The target is a three-helix bundle dimerization domain-containing protein from Mycobacteriales: MPTIGEEALIDEVHQRLAQKYAHVSPSEVSAAVDAALMNFERSSIRDFVPLLVERRASAQLAKGGAAPAVASEPAVT

The starting binder is a nanobody (VHH): QVQLQESGGGLVQPGGSLRLSCSASGSTSGISAMGWYRQALGKQRELVANIMDDGNALYIDSVKGRFTISRDNAKNMVYLQMNSLKPEDTAVYFCNALHFPNGNEDRMTQYWGQGTQVTVSS

Folding the sequences together gives this model.
Amino acid sequence: MPTIGEEALIDEVHQRLAQKYAHVSPSEVSAAVDAALMNFERSSIRDFVPLLVERRASAQLAKGGAAPAVASEPAVT
Amino acid sequence: QVQLQESGGGLVQPGGSLRLSCSASGSTSGISAMGWYRQALGKQRELVANIMDDGNALYIDSVKGRFTISRDNAKNMVYLQMNSLKPEDTAVYFCNALHFPNGNEDRMTQYWGQGTQVTVSS
Repeated sequence: MPTIGEEALIDEVHQRLAQKYAHVSPSEVSAAVDAALMNFERSSIRDFVPLLVERRASAQLAKGGAAPAVASEPAVT
Repeated sequence: QVQLQESGGGLVQPGGSLRLSCSASGSTSGISAMGWYRQALGKQRELVANIMDDGNALYIDSVKGRFTISRDNAKNMVYLQMNSLKPEDTAVYFCNALHFPNGNEDRMTQYWGQGTQVTVSS
């Protein structure tokens, strides 16, 4: 059986990232979460996966030029 | 090699508070996350909360707003502040640490403490 609450915790991660990256479309946030989940698909230790996913997806969104409320390097335009 | 030791368990009345502590010793530089789990009599061990080395934390729904996980990296400690305790919180509470050797996500290892009993009863 899957670990109890992993899906609920991943939903919370998605919600937290959607709020943090409010200027990013929901589909981009979901794609970053899904990519991070695939990175941990082989992990046997599932209960930490939601926090690991959040850290990795957040880094991916920031790298892609998405800016949270905090200051980041300005885009060249 | 990481060793974990819990303390702070005990008997408390409903509505009361306890603070659990967990001390990590040994090769602690490889610990990326720590957490608290609990196992009630006749039930499976369940996650309560976990926290990353940057302080970001997650909680299960049944403890949100009542429990706070925190860590003191200088002391290699993790804490669980438990407020508004209910009889359903009665369990053995285990400290847990997640170690990534050289950041290798495929080789993650867990370490467990021995557990501390928390009993919420009138």

The site is largely helical. Target Ile45, Phe48, Pro50, Leu51 and Leu52 form a hydrophobic patch, accompanied by charged target residues including Glu12, Arg16, Asp47, Glu54, Arg55 and Arg56. The nanobody meets it mainly through its CDR2 and CDR3 loops, with help from CDR1 and the framework.

All structures and binding outcomes here come from computation, and none has been measured. Numbering runs sequentially along each chain, without an antibody scheme, and residues belong to the binder unless marked as the target's. Each step mutates the baseline, the best design so far.

## Step 1: Asp106 to Arg

Mutating Asp106 to Arg in CDR3 leaves the ranking about the same. The aspartate has no steady contact and the arginine only grazes target Asn39, so the charge reversal probably lies too far out to matter. The baseline stays.

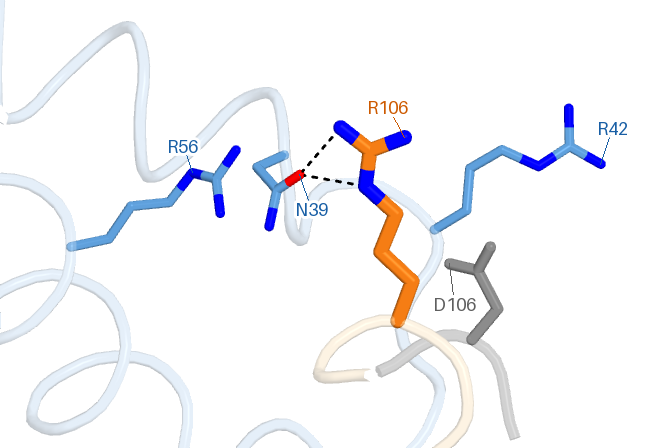
Asp106 to Arg near target Asn39, Arg42 and Arg56, with the old side chain gray, the new one orange and target residues blue. Only one of the repeated predictions is pictured each time, with dashes for its possible hydrogen bonds; some don't hold up in repeat predictions, and the text doesn't count them.

## Step 2: Leu58 to Ile

Leu58 to Ile in CDR2 gives a poorer predicted binder and is dropped. Leucine nestles among target Leu9, Glu12, Arg16, Pro50 and Leu51. Isoleucine is equally large but branches nearer the backbone, which may spoil that fit, although the mutant cannot be placed reliably enough to tell.

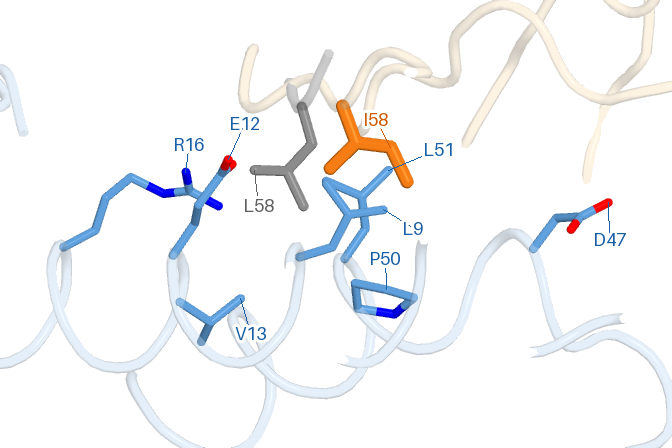
Leu58 to Ile among target Leu9, Glu12, Arg16, Pro50 and Leu51.

## Step 3: Asp53 to Glu

With Asp53 to Glu in CDR2, the modelled interaction holds level, and the baseline stays. Both acids form a salt bridge with target Arg55, whose flexible side chain can presumably accommodate either length.

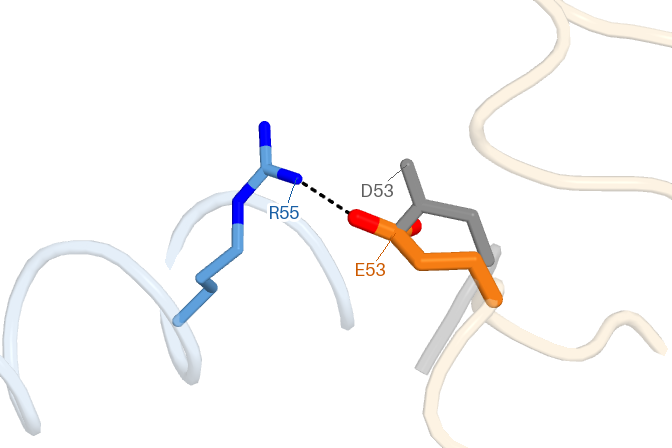
Asp53 to Glu beside target Arg55.

## Step 4: Ile51 to Ser

Ile51 to Ser in CDR2 ranks about the same and is not kept. Either residue only brushes target Leu51. Nearby, Asn56 loses its hydrogen bonds to target Arg16 and Glu54, which suggests those bonds contribute little.

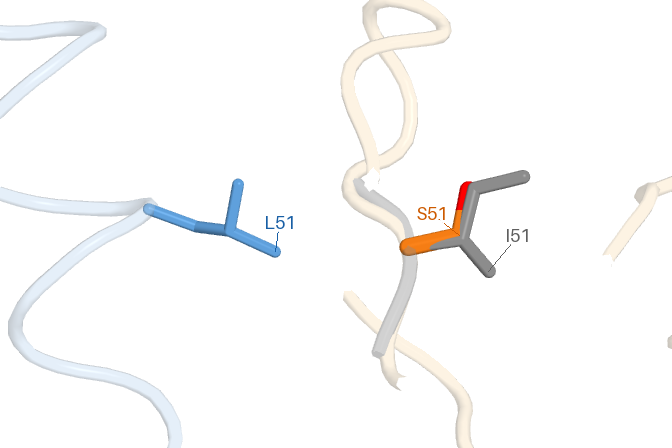
Ile51 to Ser beside target Leu51.

## Step 5: Leu98 to Met

Changing Leu98 to Met in CDR3 yields a comparable predicted binder, so leucine stays. Both hydrophobic side chains rest against target Ile45 and Phe48. Leu47 loses its packing with target Asp47, and Met108 with target Ile45, at no apparent net cost.

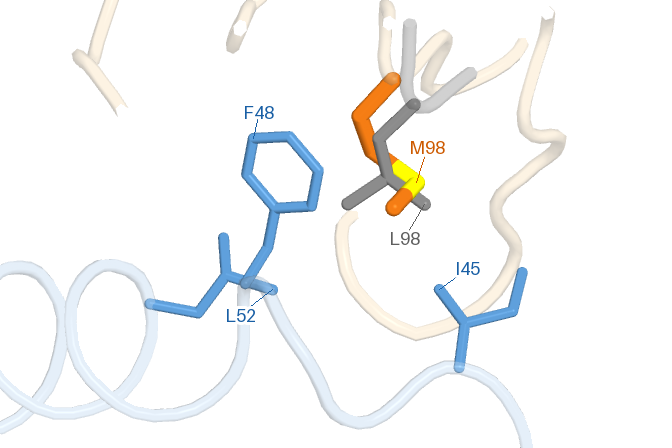
Leu98 to Met with target Ile45, Phe48 and Leu52.

## Step 6: Met52 to Tyr

After Met52 to Tyr in CDR2, the modelled interaction gets weaker, and methionine stays. Its flexible chain lies across target Leu51, Leu52 and Arg55. A rigid ring may not fit there, but the mutant complex is too uncertain to show its contacts.

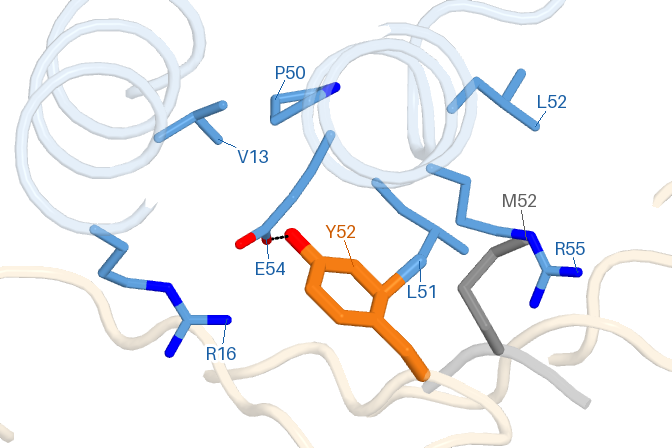
Met52 to Tyr with target residues including Leu51, Leu52 and Arg55.

## Step 7: Asn56 to Ile

Asn56 to Ile in CDR2 ranks lower and is discarded. Asparagine hydrogen-bonds to target Arg16 and Glu54, while the mutant has no dependable placement. Since those bonds vanish harmlessly in step 4, the likelier problem is a branched hydrophobic group beside charged residues.

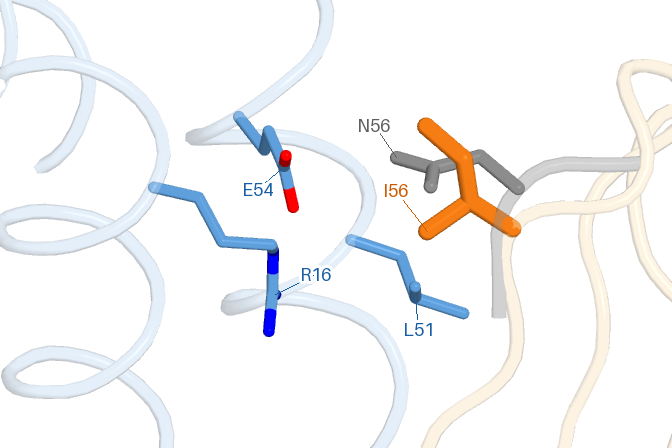
Asn56 to Ile near target Arg16, Leu51 and Glu54.

## Step 8: Asp53 to Pro

Asp53 to Pro in CDR2 makes little difference to the ranking and is not adopted. The salt bridge to target Arg55 disappears, while Leu98 picks up target Leu52 and Met108 picks up target Phe40. Either the bridge is worth little or the new packing compensates.

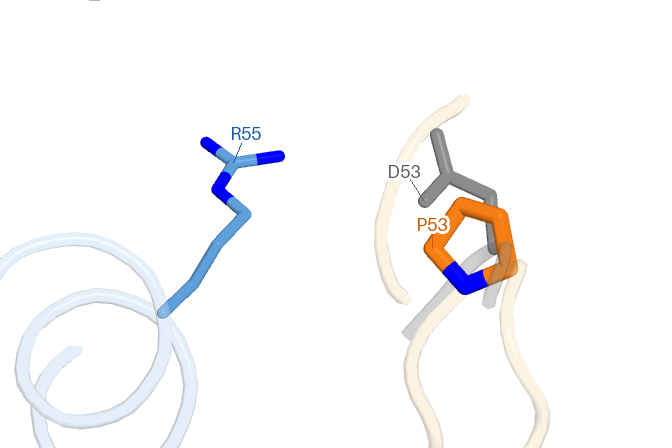
Asp53 to Pro beside target Arg55.

## Step 9: Phe100 to Met

With Phe100 to Met in CDR3, the modelled interaction gets stronger, and this becomes the baseline. Phenylalanine packs against target Leu52, whereas methionine only skims target Leu52 and Arg55, so the benefit may be indirect. Gln110 gains packing and a hydrogen bond with target Asp47, which Leu47 stops packing against, and Leu98 shifts from target Ile45 to target Leu52. A slimmer side chain perhaps lets the loop settle better.

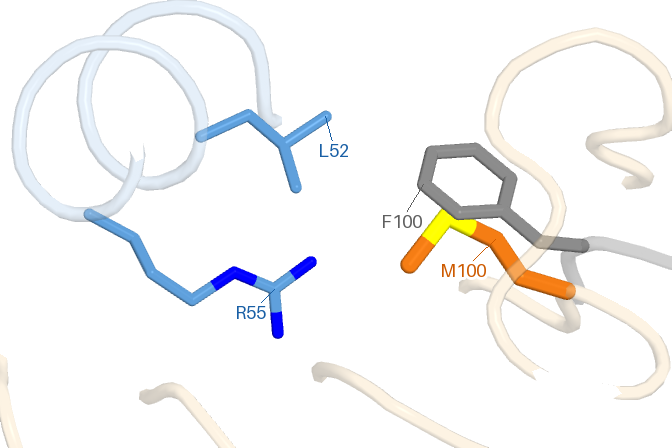
Phe100 to Met near target Leu52 and Arg55.

## Step 10: Pro101 to Tyr

Pro101 to Tyr in CDR3 ranks level with the new baseline and is left behind. Neither residue holds a steady target contact, though neighbouring Met100 now settles against target Leu52.

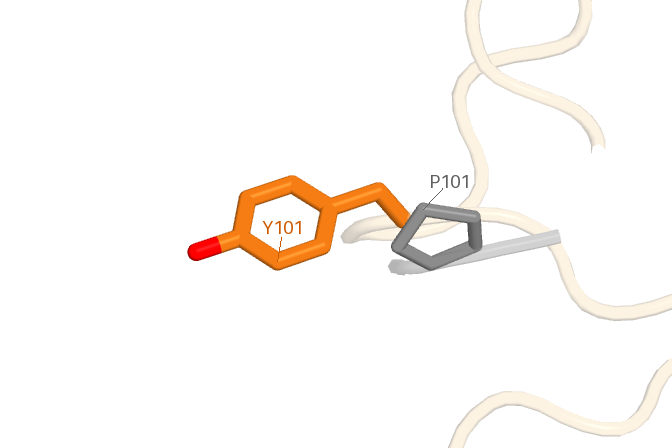
Pro101 to Tyr, with no target residue close enough to draw.

## Step 11: Met52 to Asp

Mutating Met52 to Asp makes a poorer predicted binder, so methionine again stays. Packing across target Leu51, Leu52 and Arg55 shrinks to a glancing contact with target Leu51. Asn56 loses its hydrogen bonds and Leu58 its contact with target Arg16, although Leu47 and Leu98 regain packing. A short, charged side chain probably covers the target's leucines badly.

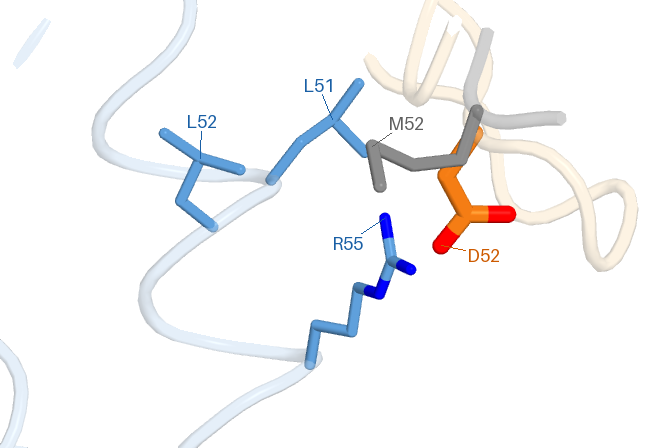
Met52 to Asp with target Leu51, Leu52 and Arg55.

## Step 12: Met34 to Trp

Met34 to Trp in CDR1 ranks higher and joins Met100 in the baseline. Old and new residues alike scarcely reach target Phe48, so direct contact does not explain the gain. Elsewhere, Leu47 returns to target Asp47, Leu98 moves from target Leu52 back to target Ile45, and Asn56 trades its hydrogen bonds for packing against target Glu54. The larger ring may adjust how the loops sit.

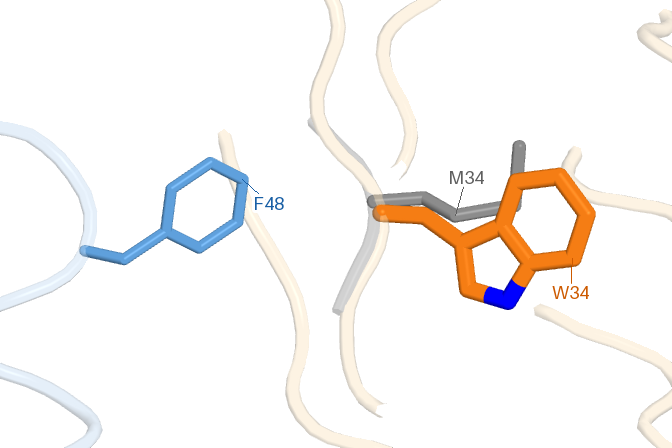
Met34 to Trp near target Phe48.

## Step 13: Gln110 to Ile

After Gln110 to Ile in CDR3, the modelled interaction is essentially unchanged, and the baseline stands. Glutamine at this point packs only against target Ile45, while isoleucine also reaches target Asp47 and Phe48. Lost packing at Leu47 and Asn56, with another shift of Leu98, may offset that wider reach.

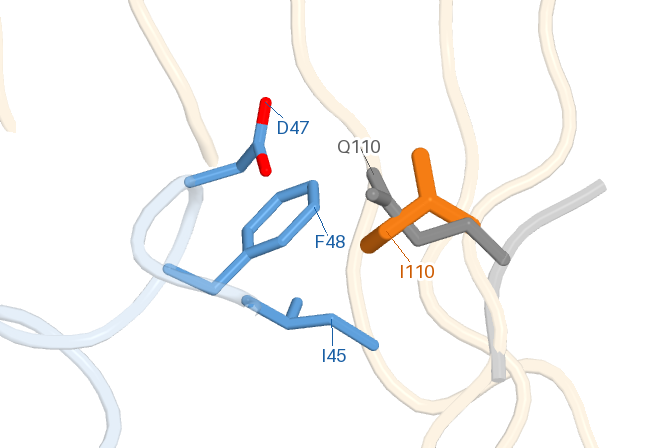
Gln110 to Ile with target Ile45, Asp47 and Phe48.

## Step 14: Pro101 to Glu

Pro101 to Glu gives a similar predicted binder and is not carried forward. Like proline and tyrosine, glutamate finds no lasting partner on the target, which probably explains this position's tolerance.

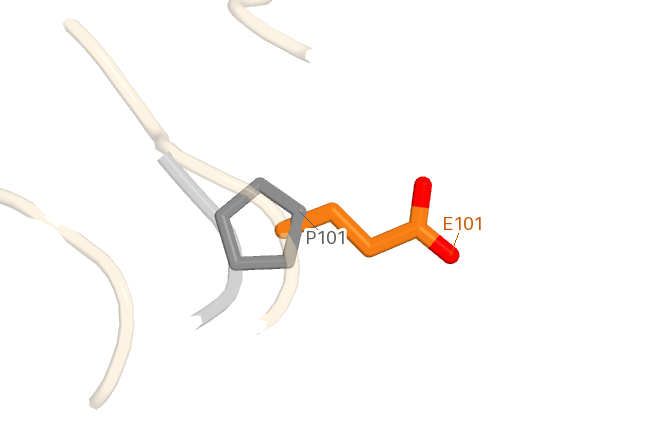
Pro101 to Glu, with no target residue within drawing range.

## Step 15: Ala57 to Ile

Ala57 to Ile in CDR2 ranks lower and is dropped. The backbone hydrogen bond to target Arg16 survives. Tyr37 and Gln110 even gain hydrogen bonds to target Asp47, and Leu98 reaches target Leu52, while Leu47 loses its packing. These contacts leave the decline unexplained.

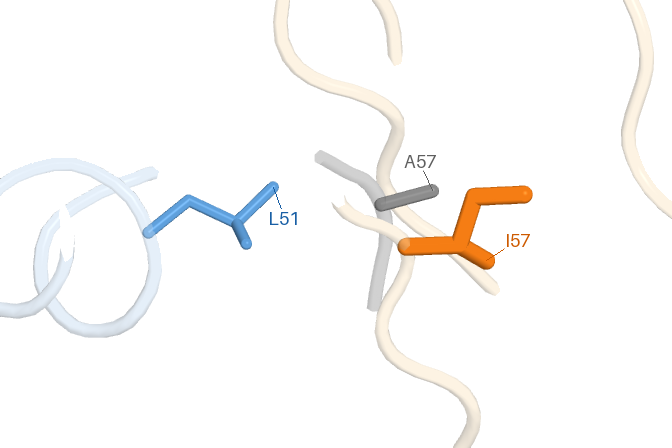
Ala57 to Ile near target Leu51.

## Step 16: Leu58 to Gln

With Leu58 to Gln, the modelled interaction gets far weaker, and leucine stays. It contacts target Leu9, Glu12, Val13, Arg16, Pro50 and Leu51, of which glutamine keeps only Leu9 and Leu51. Binder Ala57 also loses its backbone hydrogen bond to target Arg16. A polar amide appears ill suited to this largely hydrophobic pocket.

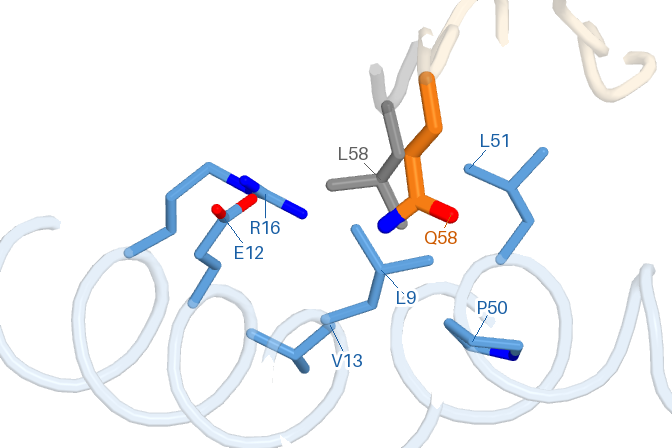
Leu58 to Gln among target Leu9, Glu12, Val13, Arg16, Pro50 and Leu51.

## The resulting design

The best design carries Met34 to Trp and Phe100 to Met: QVQLQESGGGLVQPGGSLRLSCSASGSTSGISAWGWYRQALGKQRELVANIMDDGNALYIDSVKGRFTISRDNAKNMVYLQMNSLKPEDTAVYFCNALHMPNGNEDRMTQYWGQGTQVTVSS

It ranks far higher than the start, and its predicted interface is moderately confident.

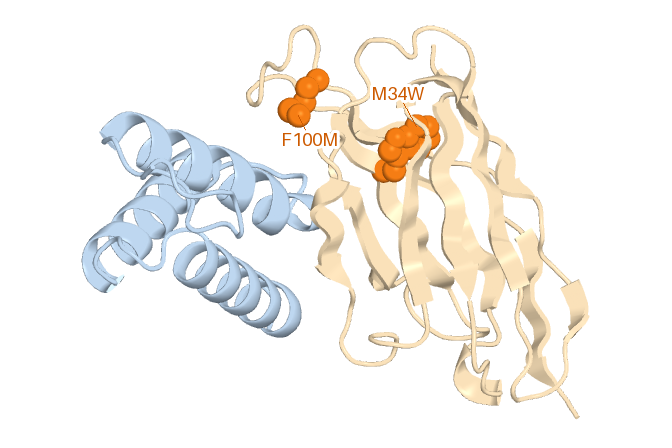
The final complex, with the target pale blue, the binder pale orange and the side chains from Met34 to Trp and Phe100 to Met as orange spheres.

The predictions favor well-fitted hydrophobic side chains in CDR2: leucine at 58 against target Leu9, Val13, Pro50 and Leu51, and methionine at 52 across target Leu51 and Leu52. They also favor methionine over phenylalanine at 100 and tryptophan over methionine at 34, possibly through indirect effects. Either leucine or methionine at 98 covers target Ile45 and Phe48.

Around this core, Tyr37 and Asn50 hydrogen-bond to target Asp47, Lys64 pairs with target Glu12, and Glu105 pairs with target Arg55 and Arg56, though no step tests these positions. Positions 51, 53, 101, 106 and 110 tolerate the substitutions tried.

For predicted binding, the things to avoid are isoleucine or especially polar glutamine at 58, an aromatic tyrosine or charged aspartate at 52, and branched isoleucine in place of Asn56 or Ala57.